A methionine lay at the heart of this binding site, on a helix with a flexible-looking loop at one end and a cluster of charged side chains toward the other. It belonged to an Actinomycetes protein containing a putative MazG NTP pyrophosphohydrolase catalytic core, and the binder was a 91-residue helical miniprotein. All complexes described here were modeled, and all binding outcomes were predicted from those models rather than measured.

Target sequence: MELYECIRIINAWIENANGGTLAAQHDDAMRIMKISEELGEVTQAYIGFTGQNPRKGKTHTKDDVLKELADVTVTALCAIQHFTQDPTETEKVITDKIRHIMARSPEMLETH

Starting binder: SDDDALDDLLSLDELDDVILDLLGDFLKRLREIDKNGTPADSVAAVQKYMPKIARKANKIKSPAARAKLWRKAKEKNGPDGKKYLMMMMKF

Computed backbone of the complex, before any changes:
């Protein structure tokens, strides 16, 4: 299944718990702030991977850090999908950003 | 942290109760914002409550225990309770 169709499905599942009475604007805040929460999980996994807490030592692996980074990535994609409501537009937001990054530094294509 | 250690001493039912109490406080705040608030108030409320609720709720790992918590949230706080708790928790 194509990546952005999967993101649409995940986001639709999150949105299906309906019947409530609260204003939709809280969903926007929730989606944005969830990214911050997931980023905090990356930081904790990295601290555990490097053993920076002397009381606990190494409590995490590199794979744990990668899983948390994947959680941040999926959460951010779902937040974009929440605002666009269209997986084609979600993809376009990402690809336009990538093009902008690459256009800033044409030297990027010269390194291997 | 000390908070994580204290939560680890709780039974699943006790942990559920702590989560649902915090969720109730959050939803009460959102209802106030619906009456007299702004989008900035929504951001501030989420910033205040989400780290507290998510840290505790994410200790509950099994699909069955997660579903039980979600059912309790709906029973206690209605569909909004289930919705916002699911949105806070890890996939």
């Amino acid at each position: 299944m194509e990546l952005y169709e999967c993101i649409r499905i995940i986001n639709a599942w999150i949105e299906n718990a309906n019947g409530g009475t609260l204003a939709a604007q809280h969903d926007d805040a929730m989606r944005i702030m969830k990214i911050s929460e997931e980023l905090g999980e990356v930081t904790q996994a990295y601290i555990g991977f490097t053993g920076q807490n002397p009381r606990k030592g190494k409590t995490h692996t590199k794979d744990d850090v990668l899983k948390e980074l994947a959680d941040v990535t999926v959460t951010a994609l779902c937040a974009i999908q929440h605002f666009t409501q269209d997986p084609t537009e979600t993809e376009k937001v990402i690809t336009d950003k990538i093009r902008h990054i690459m256009a800033r530094s044409p030297e990027m294509l010269e390194t291997h | 942290s000390d908070d994580d250690a204290l939560d680890d001493l709780l039974s699943l039912d006790e942990l559920d109760d702590v989560i649902l109490d915090l969720l109730g406080d959050f939803l009460k705040r959102l209802r106030e914002i619906d009456k007299n608030g702004t989008p900035a108030d929504s951001v501030a409320a989420v910033q205040k409550y989400m780290p507290k609720i998510a840290r505790k709720a994410n200790k509950i790992k099994s699909p069955a225990a997660r579903a039980k918590l979600w059912r309790k949230a709906k029973e206690k706080n209605g569909p909004d309770g289930k919705k916002y708790l699911m949105m806070m928790m890890k996939f």

That methionine was the target's Met30, surrounded by side chains from the binder's second, third and fifth helices. The binder's C-terminal tail reached the charged cluster. Each mutant was made from the running best, initially the starting binder, and compared with it.

S1D/V46I in the binder was predicted to be on par with the running best. Position 1 made no lasting target contact as serine or aspartate. In the third helix, Ile46 lay against the target's Ala29, Met30 and Met33, as valine had. The extra methylene suited this nonpolar patch but found no new partner.

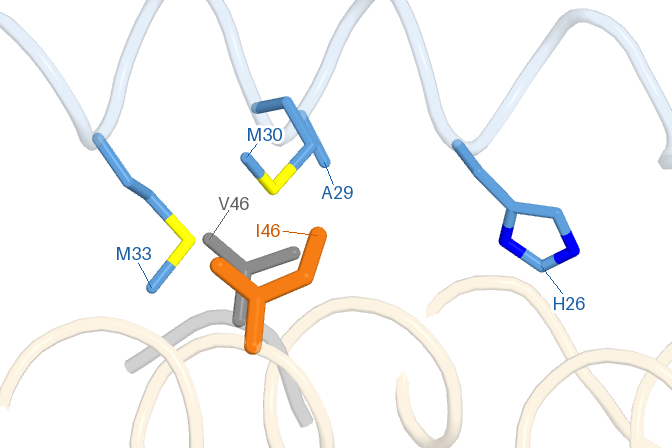
V46I near the target's Ala29, Met30 and Met33, with the old side chain gray, the new one orange and target residues blue. Only one of the repeated predictions is pictured each time, with dashes for its possible hydrogen bonds; the text counts only contacts that most of the models share.

With Y84G, predicted binding stayed put. Tyr84, in the binder's fifth helix, had covered the target's Leu22, His26 and Met30 and hydrogen-bonded to its Asp27, whereas glycine only grazed Met30. Small contacts shifted elsewhere, but they do not explain why losing the ring cost so little.

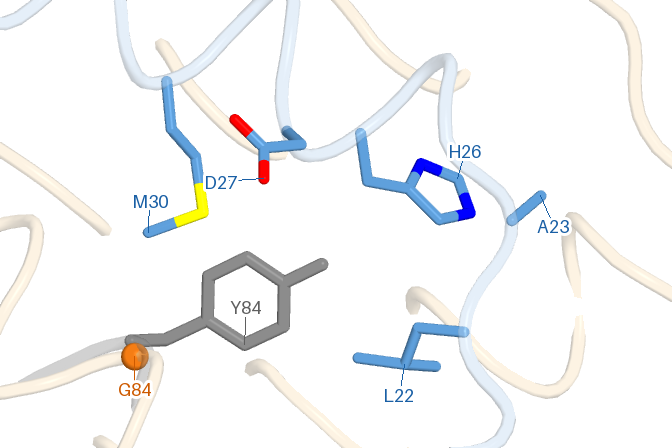
Y84G near the target's Leu22, His26, Asp27 and Met30.

Swapped into the running best, R31K/V46I did not appreciably alter modeled binding. Lys31, in the second helix, kept both the positive charge of arginine and its contact with the target's Leu22. Ile46 again met the same neighbors as valine, so the two conservative changes left the chemistry much as it was.

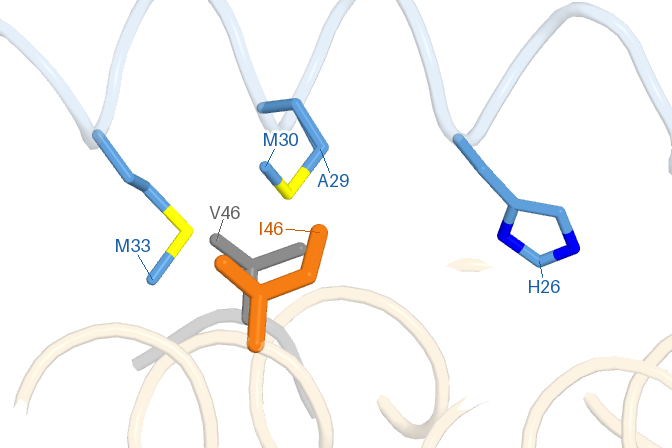
V46I beside the target's His26, Ala29, Met30 and Met33.

Where K28E/S42L was made, predicted affinity slipped. Binder position 28 stayed clear of the target. Ser42, in the third helix, had hydrogen-bonded to the target's His26; leucine instead leaned on Gln25, His26 and Ala29, and the binder's Ile33 lost touch with His26. Losing the hydroxyl may have mattered, though this mutant could not separate that from the charge reversal.

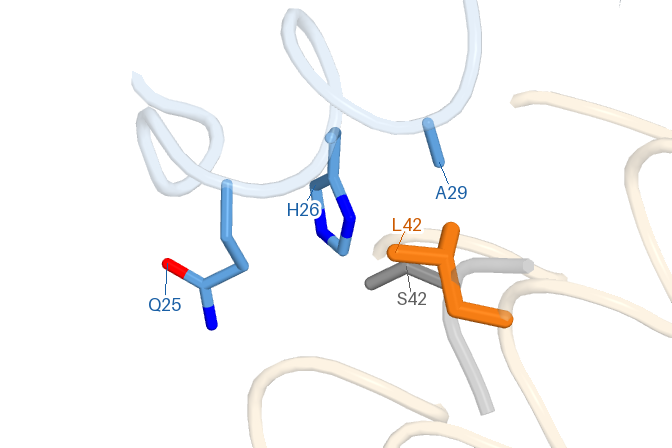
S42L near the target's Gln25, His26 and Ala29.

With L27A/D80K/M89F in place, the binder was expected to underperform the running best. Its Asp80, in the fifth helix, had hydrogen-bonded to the backbone of the target's Thr21 and Leu22. Lysine, whose side chain cannot accept such bonds, still touched Leu22 but made a backbone-to-backbone bond with Gly19 instead. Ala27 gave up a faint contact with Leu22, while Phe89 preserved the backbone bond to the target's Lys34. A weaker hold on the target's loop was a plausible cause.

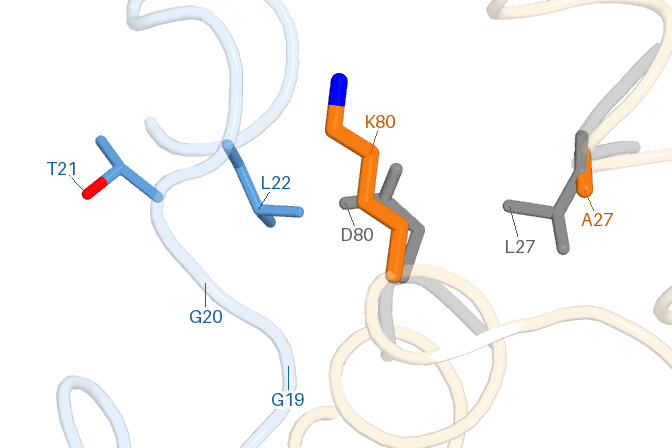
D80K and L27A with the target's Gly19, Gly20, Thr21 and Leu22.

Following L27Q/Y84R/M88E, computed binding was sharply reduced, and the binder could no longer be placed reliably. Its Leu27 had brushed the target's Leu22, while Tyr84 and Met88 had both rested on Met30. Two charges beside that nonpolar side chain might be costly, but without a trustworthy structure no single change could be blamed.

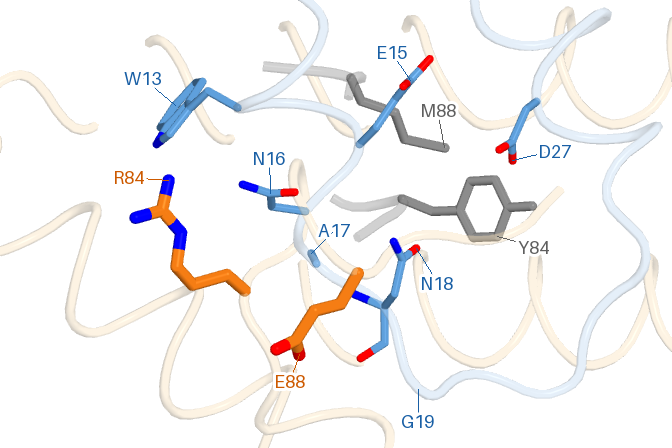
Y84R and M88E, laid onto the earlier design's pose, with target residues including Trp13, Ala17 and Asp27.

S42V gave what was likely a poorer binder in the models. Valine touched the target's His26 but could not hydrogen-bond to it. As in the leucine mutant, the binder's Ile33 lost His26 and its Val46 lost Ala29. This change came alone, strengthening the inference that position 42 needed a small polar side chain.

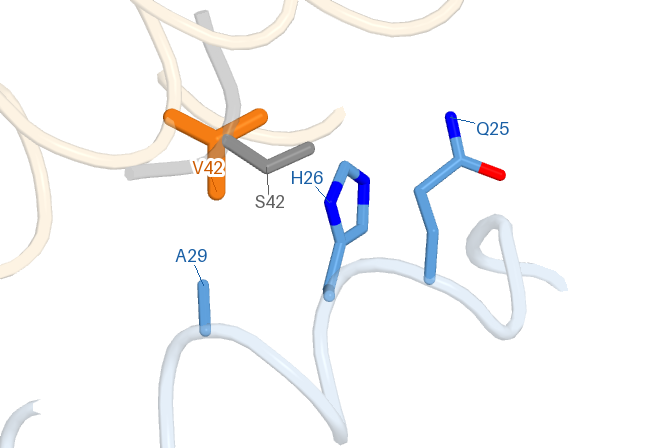
S42V near the target's Gln25, His26 and Ala29.

Predicted binding held steady with S1W. Like serine and aspartate, tryptophan at the binder's N-terminus formed no stable contact with the target. A large aromatic surface apparently offered nothing without a partner in reach.

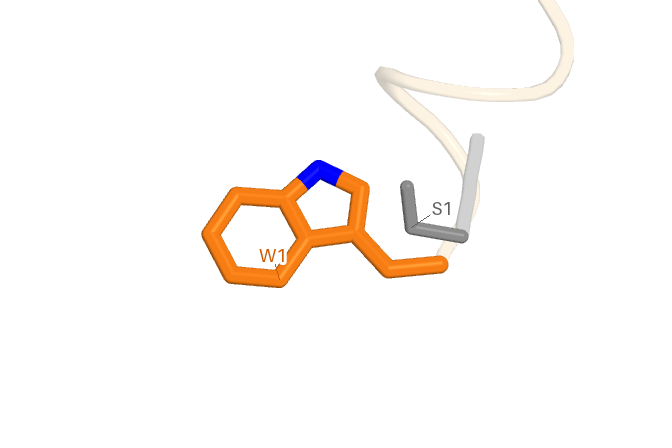
S1W, with no target residue close enough to be drawn.

Introduced into the running best, V46I/A54R boosted predicted binding. Ile46 occupied its familiar patch. Farther along the third helix, Ala54 had merely touched the target's Glu37; arginine kept that contact and formed salt bridges with Glu38 and Glu41, despite approaching the like-charged Lys34. The binder's Asn58 also gained a hydrogen bond to Glu41. Since V46I had appeared in two neutral mutants, arginine was the likelier contributor, although it was not tested alone. Both changes were carried forward.

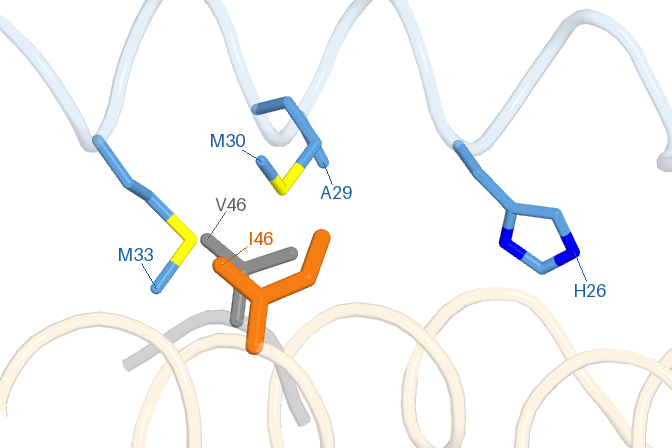
V46I against the target's Ala29, Met30 and Met33.

On making I46V/R54S/M86I, modeled affinity fell. Val46 retained the same neighbors, and Ile86, in the fifth helix, met the target's Trp13 as methionine had. Ser54 hydrogen-bonded to the target's Glu37, but the salt bridges disappeared, as did the bond from the binder's Asn58 to Glu41. A short, neutral side chain seemed a poor substitute among these glutamates.

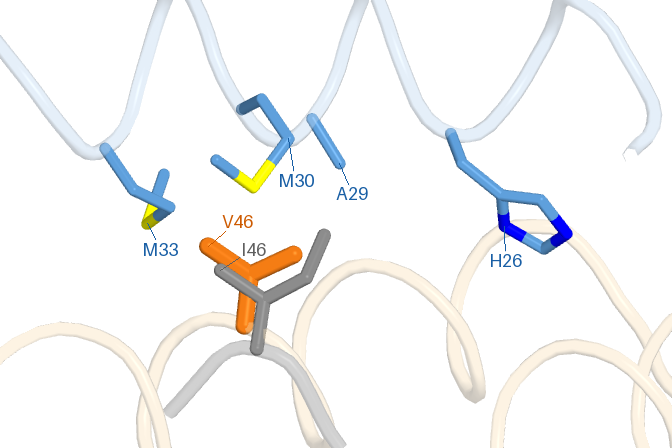
I46V near the target's Ala29, Met30 and Met33.

Carrying L27V/R31N, the binder was predicted to match the running best. Val27 dropped a marginal contact with the target's Leu22, and Asn31 touched Leu22 as arginine had. This part of the second helix evidently did not depend on a positive charge.

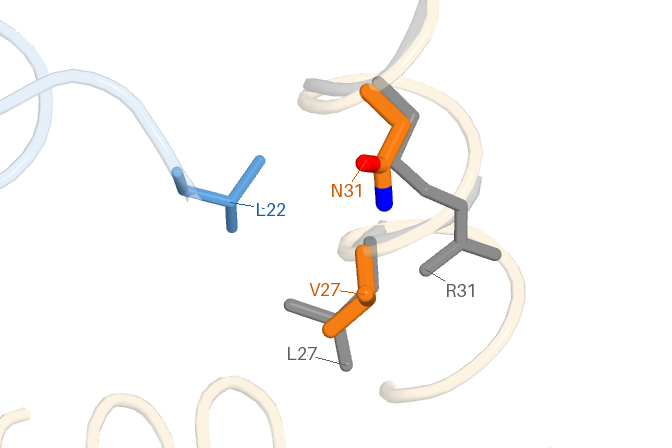
R31N and L27V with the target's Leu22.

After F91Y, computed binding was enhanced. The binder's terminal phenylalanine had sat among the target's Ile10, Ile14, Val74 and Thr75. Tyrosine kept Ile14 but shifted to Lys34 and Cys78. Its hydroxyl may have favored a less greasy position, although no hydrogen bond appeared to account for the gain. This mutant became the running best.

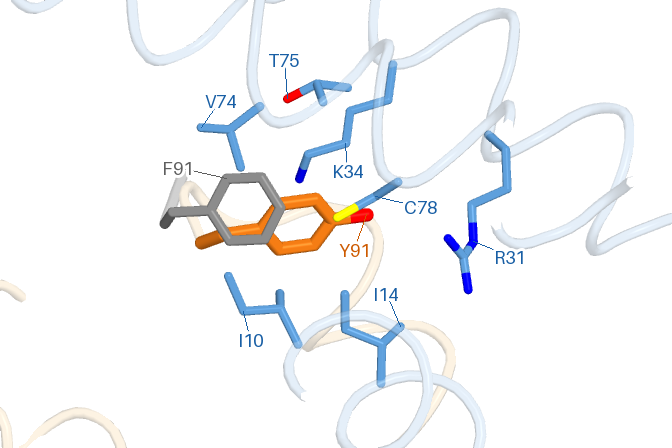
F91Y among the target's Ile10, Ile14, Lys34, Val74, Thr75 and Cys78.

K82Q/M88Y was computed to leave the binder level with the running best. In the fifth helix, Gln82 picked up a contact with the target's Ala17, and Tyr88 replaced methionine against Met30. The binder's Phe26 lost its own contact with Met30, so gains and losses may have canceled.

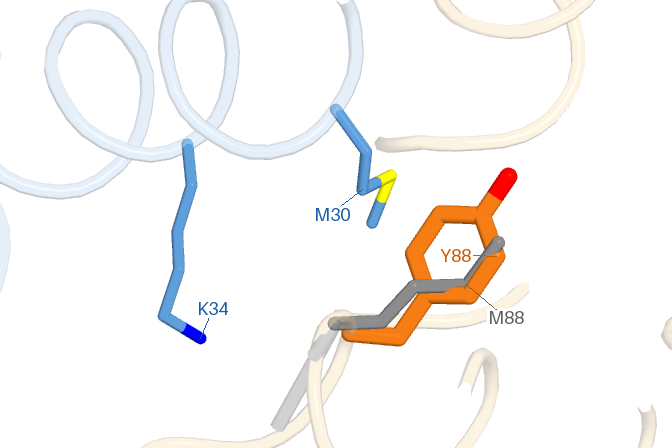
M88Y near the target's Met30 and Lys34.

Predicted binding went down with R54K/K74R/M89R. Binder position 74 remained out of contact, and Arg89 kept the backbone bond to the target's Lys34. Lys54 still paired with the target's Glu41 but no longer with Glu38. Arginine's broad guanidinium group may span two carboxylates better than lysine's amine, though the accompanying changes left this uncertain.

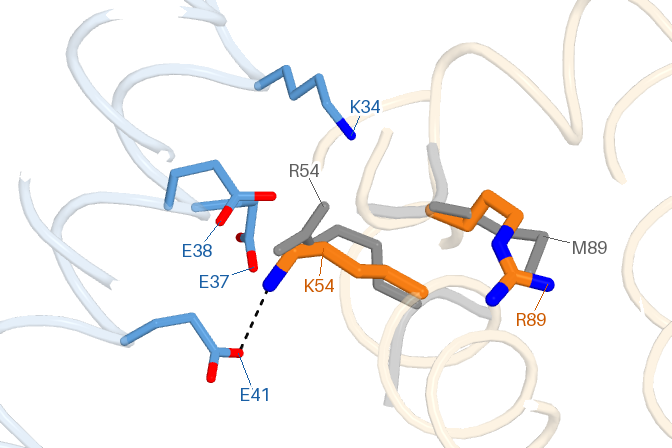
R54K and M89R near the target's Lys34, Glu37, Glu38 and Glu41.

Placed in the running best, R31E/W70R/M86I improved modeled binding. Glu31 still touched the target's Leu22, and Arg70, in the fourth helix, replaced tryptophan against its Trp13. Ile86 kept Trp13 and also reached the target's Ile14. Arginine can stack favorably on an indole ring, and isoleucine suits a nonpolar neighbor, but M86I had also appeared in a poorer mutant and none of these changes was isolated. All three were carried forward.

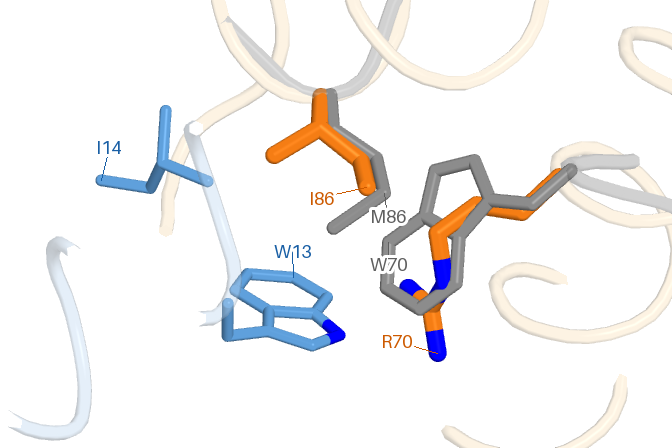
M86I and W70R with the target's Trp13 and Ile14.

Where Y84W was made, predicted affinity dropped steeply. Tryptophan still covered the target's Leu22, His26 and Met30, and touched Asp27 without hydrogen-bonding to it. Glycine had lost that bond harmlessly in an earlier background, so the missing bond was an unlikely explanation on its own. The larger ring may have fitted badly, though the contacts did not show why the penalty was so large.

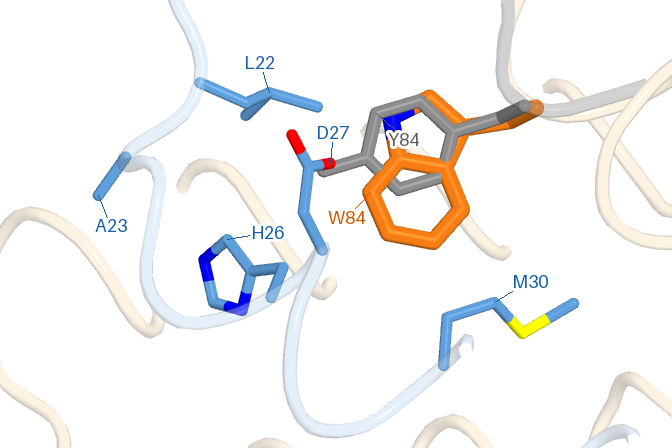
Y84W near the target's Leu22, His26, Asp27 and Met30.

With Y91F in place, the binder was expected to trail the running best. The ring returned to the target's Ile10 and Val74 and left Lys34 and Cys78, while the binder's Met88 lost a backbone hydrogen bond to Lys34. This reversal supported the preference for tyrosine, perhaps because it positioned the tail better.

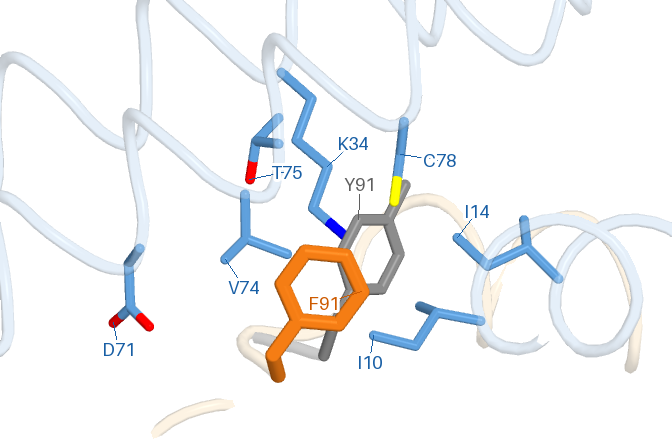
Y91F among the target's Ile10, Ile14, Lys34, Val74, Thr75 and Cys78.

Following D80F, modeled binding was reduced. Phenylalanine spread along the target's loop from Gly19 to Leu22 but forfeited the hydrogen bonds to the backbone of Thr21 and Leu22. In keeping with the lysine mutant, this suggested that the loop's backbone was better served by a carboxylate than by added bulk.

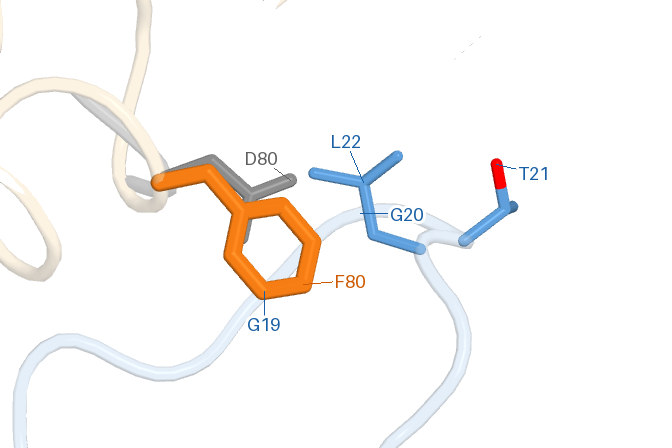
D80F along the target's Gly19, Gly20, Thr21 and Leu22.

The best design overall carried R31E/V46I/A54R/W70R/M86I/F91Y. It was predicted to bind far better than the starting binder, through a confidently modeled interface.

Final binder: SDDDALDDLLSLDELDDVILDLLGDFLKRLEEIDKNGTPADSVAAIQKYMPKIRRKANKIKSPAARAKLRRKAKEKNGPDGKKYLIMMMKY

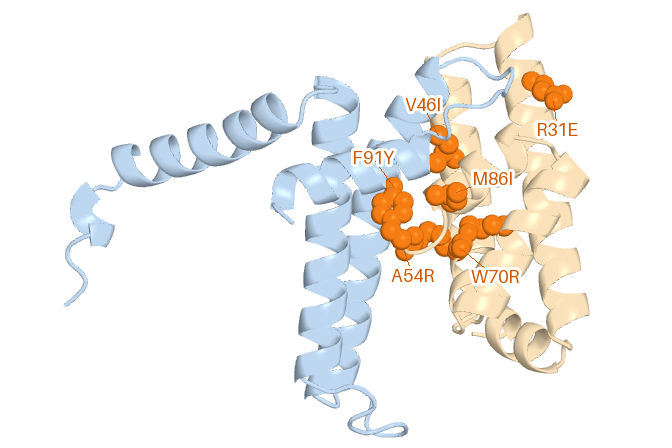
The final complex, with the target pale blue, the binder pale orange and side chains that differ from the start as orange spheres.

For this target, the predictions favored a nonpolar center with well-placed polar groups around it. Binder positions 26, 46, 50, 84, 87 and 88 enclosed the target's Met30, with valine or isoleucine serving at 46. At one edge, the binder's Ser42 hydrogen-bonded to His26 and its Asp80 held the loop backbone. At the other, its Arg54 and Lys90 paired with the target's acidic cluster, while Tyr91 rested by Ile14, Lys34 and Cys78. Arg70 and Ile86 were favored beside the target's Trp13, though only as part of a combined change. Binder positions 1 and 31 accepted varied side chains.

The predictions argued against nonpolar replacements for Ser42 or Asp80, tryptophan at 84 and phenylalanine at 91. Less certainly, they disfavored serine or lysine at 54 and a pair of charges at 84 and 88, next to the target's central methionine.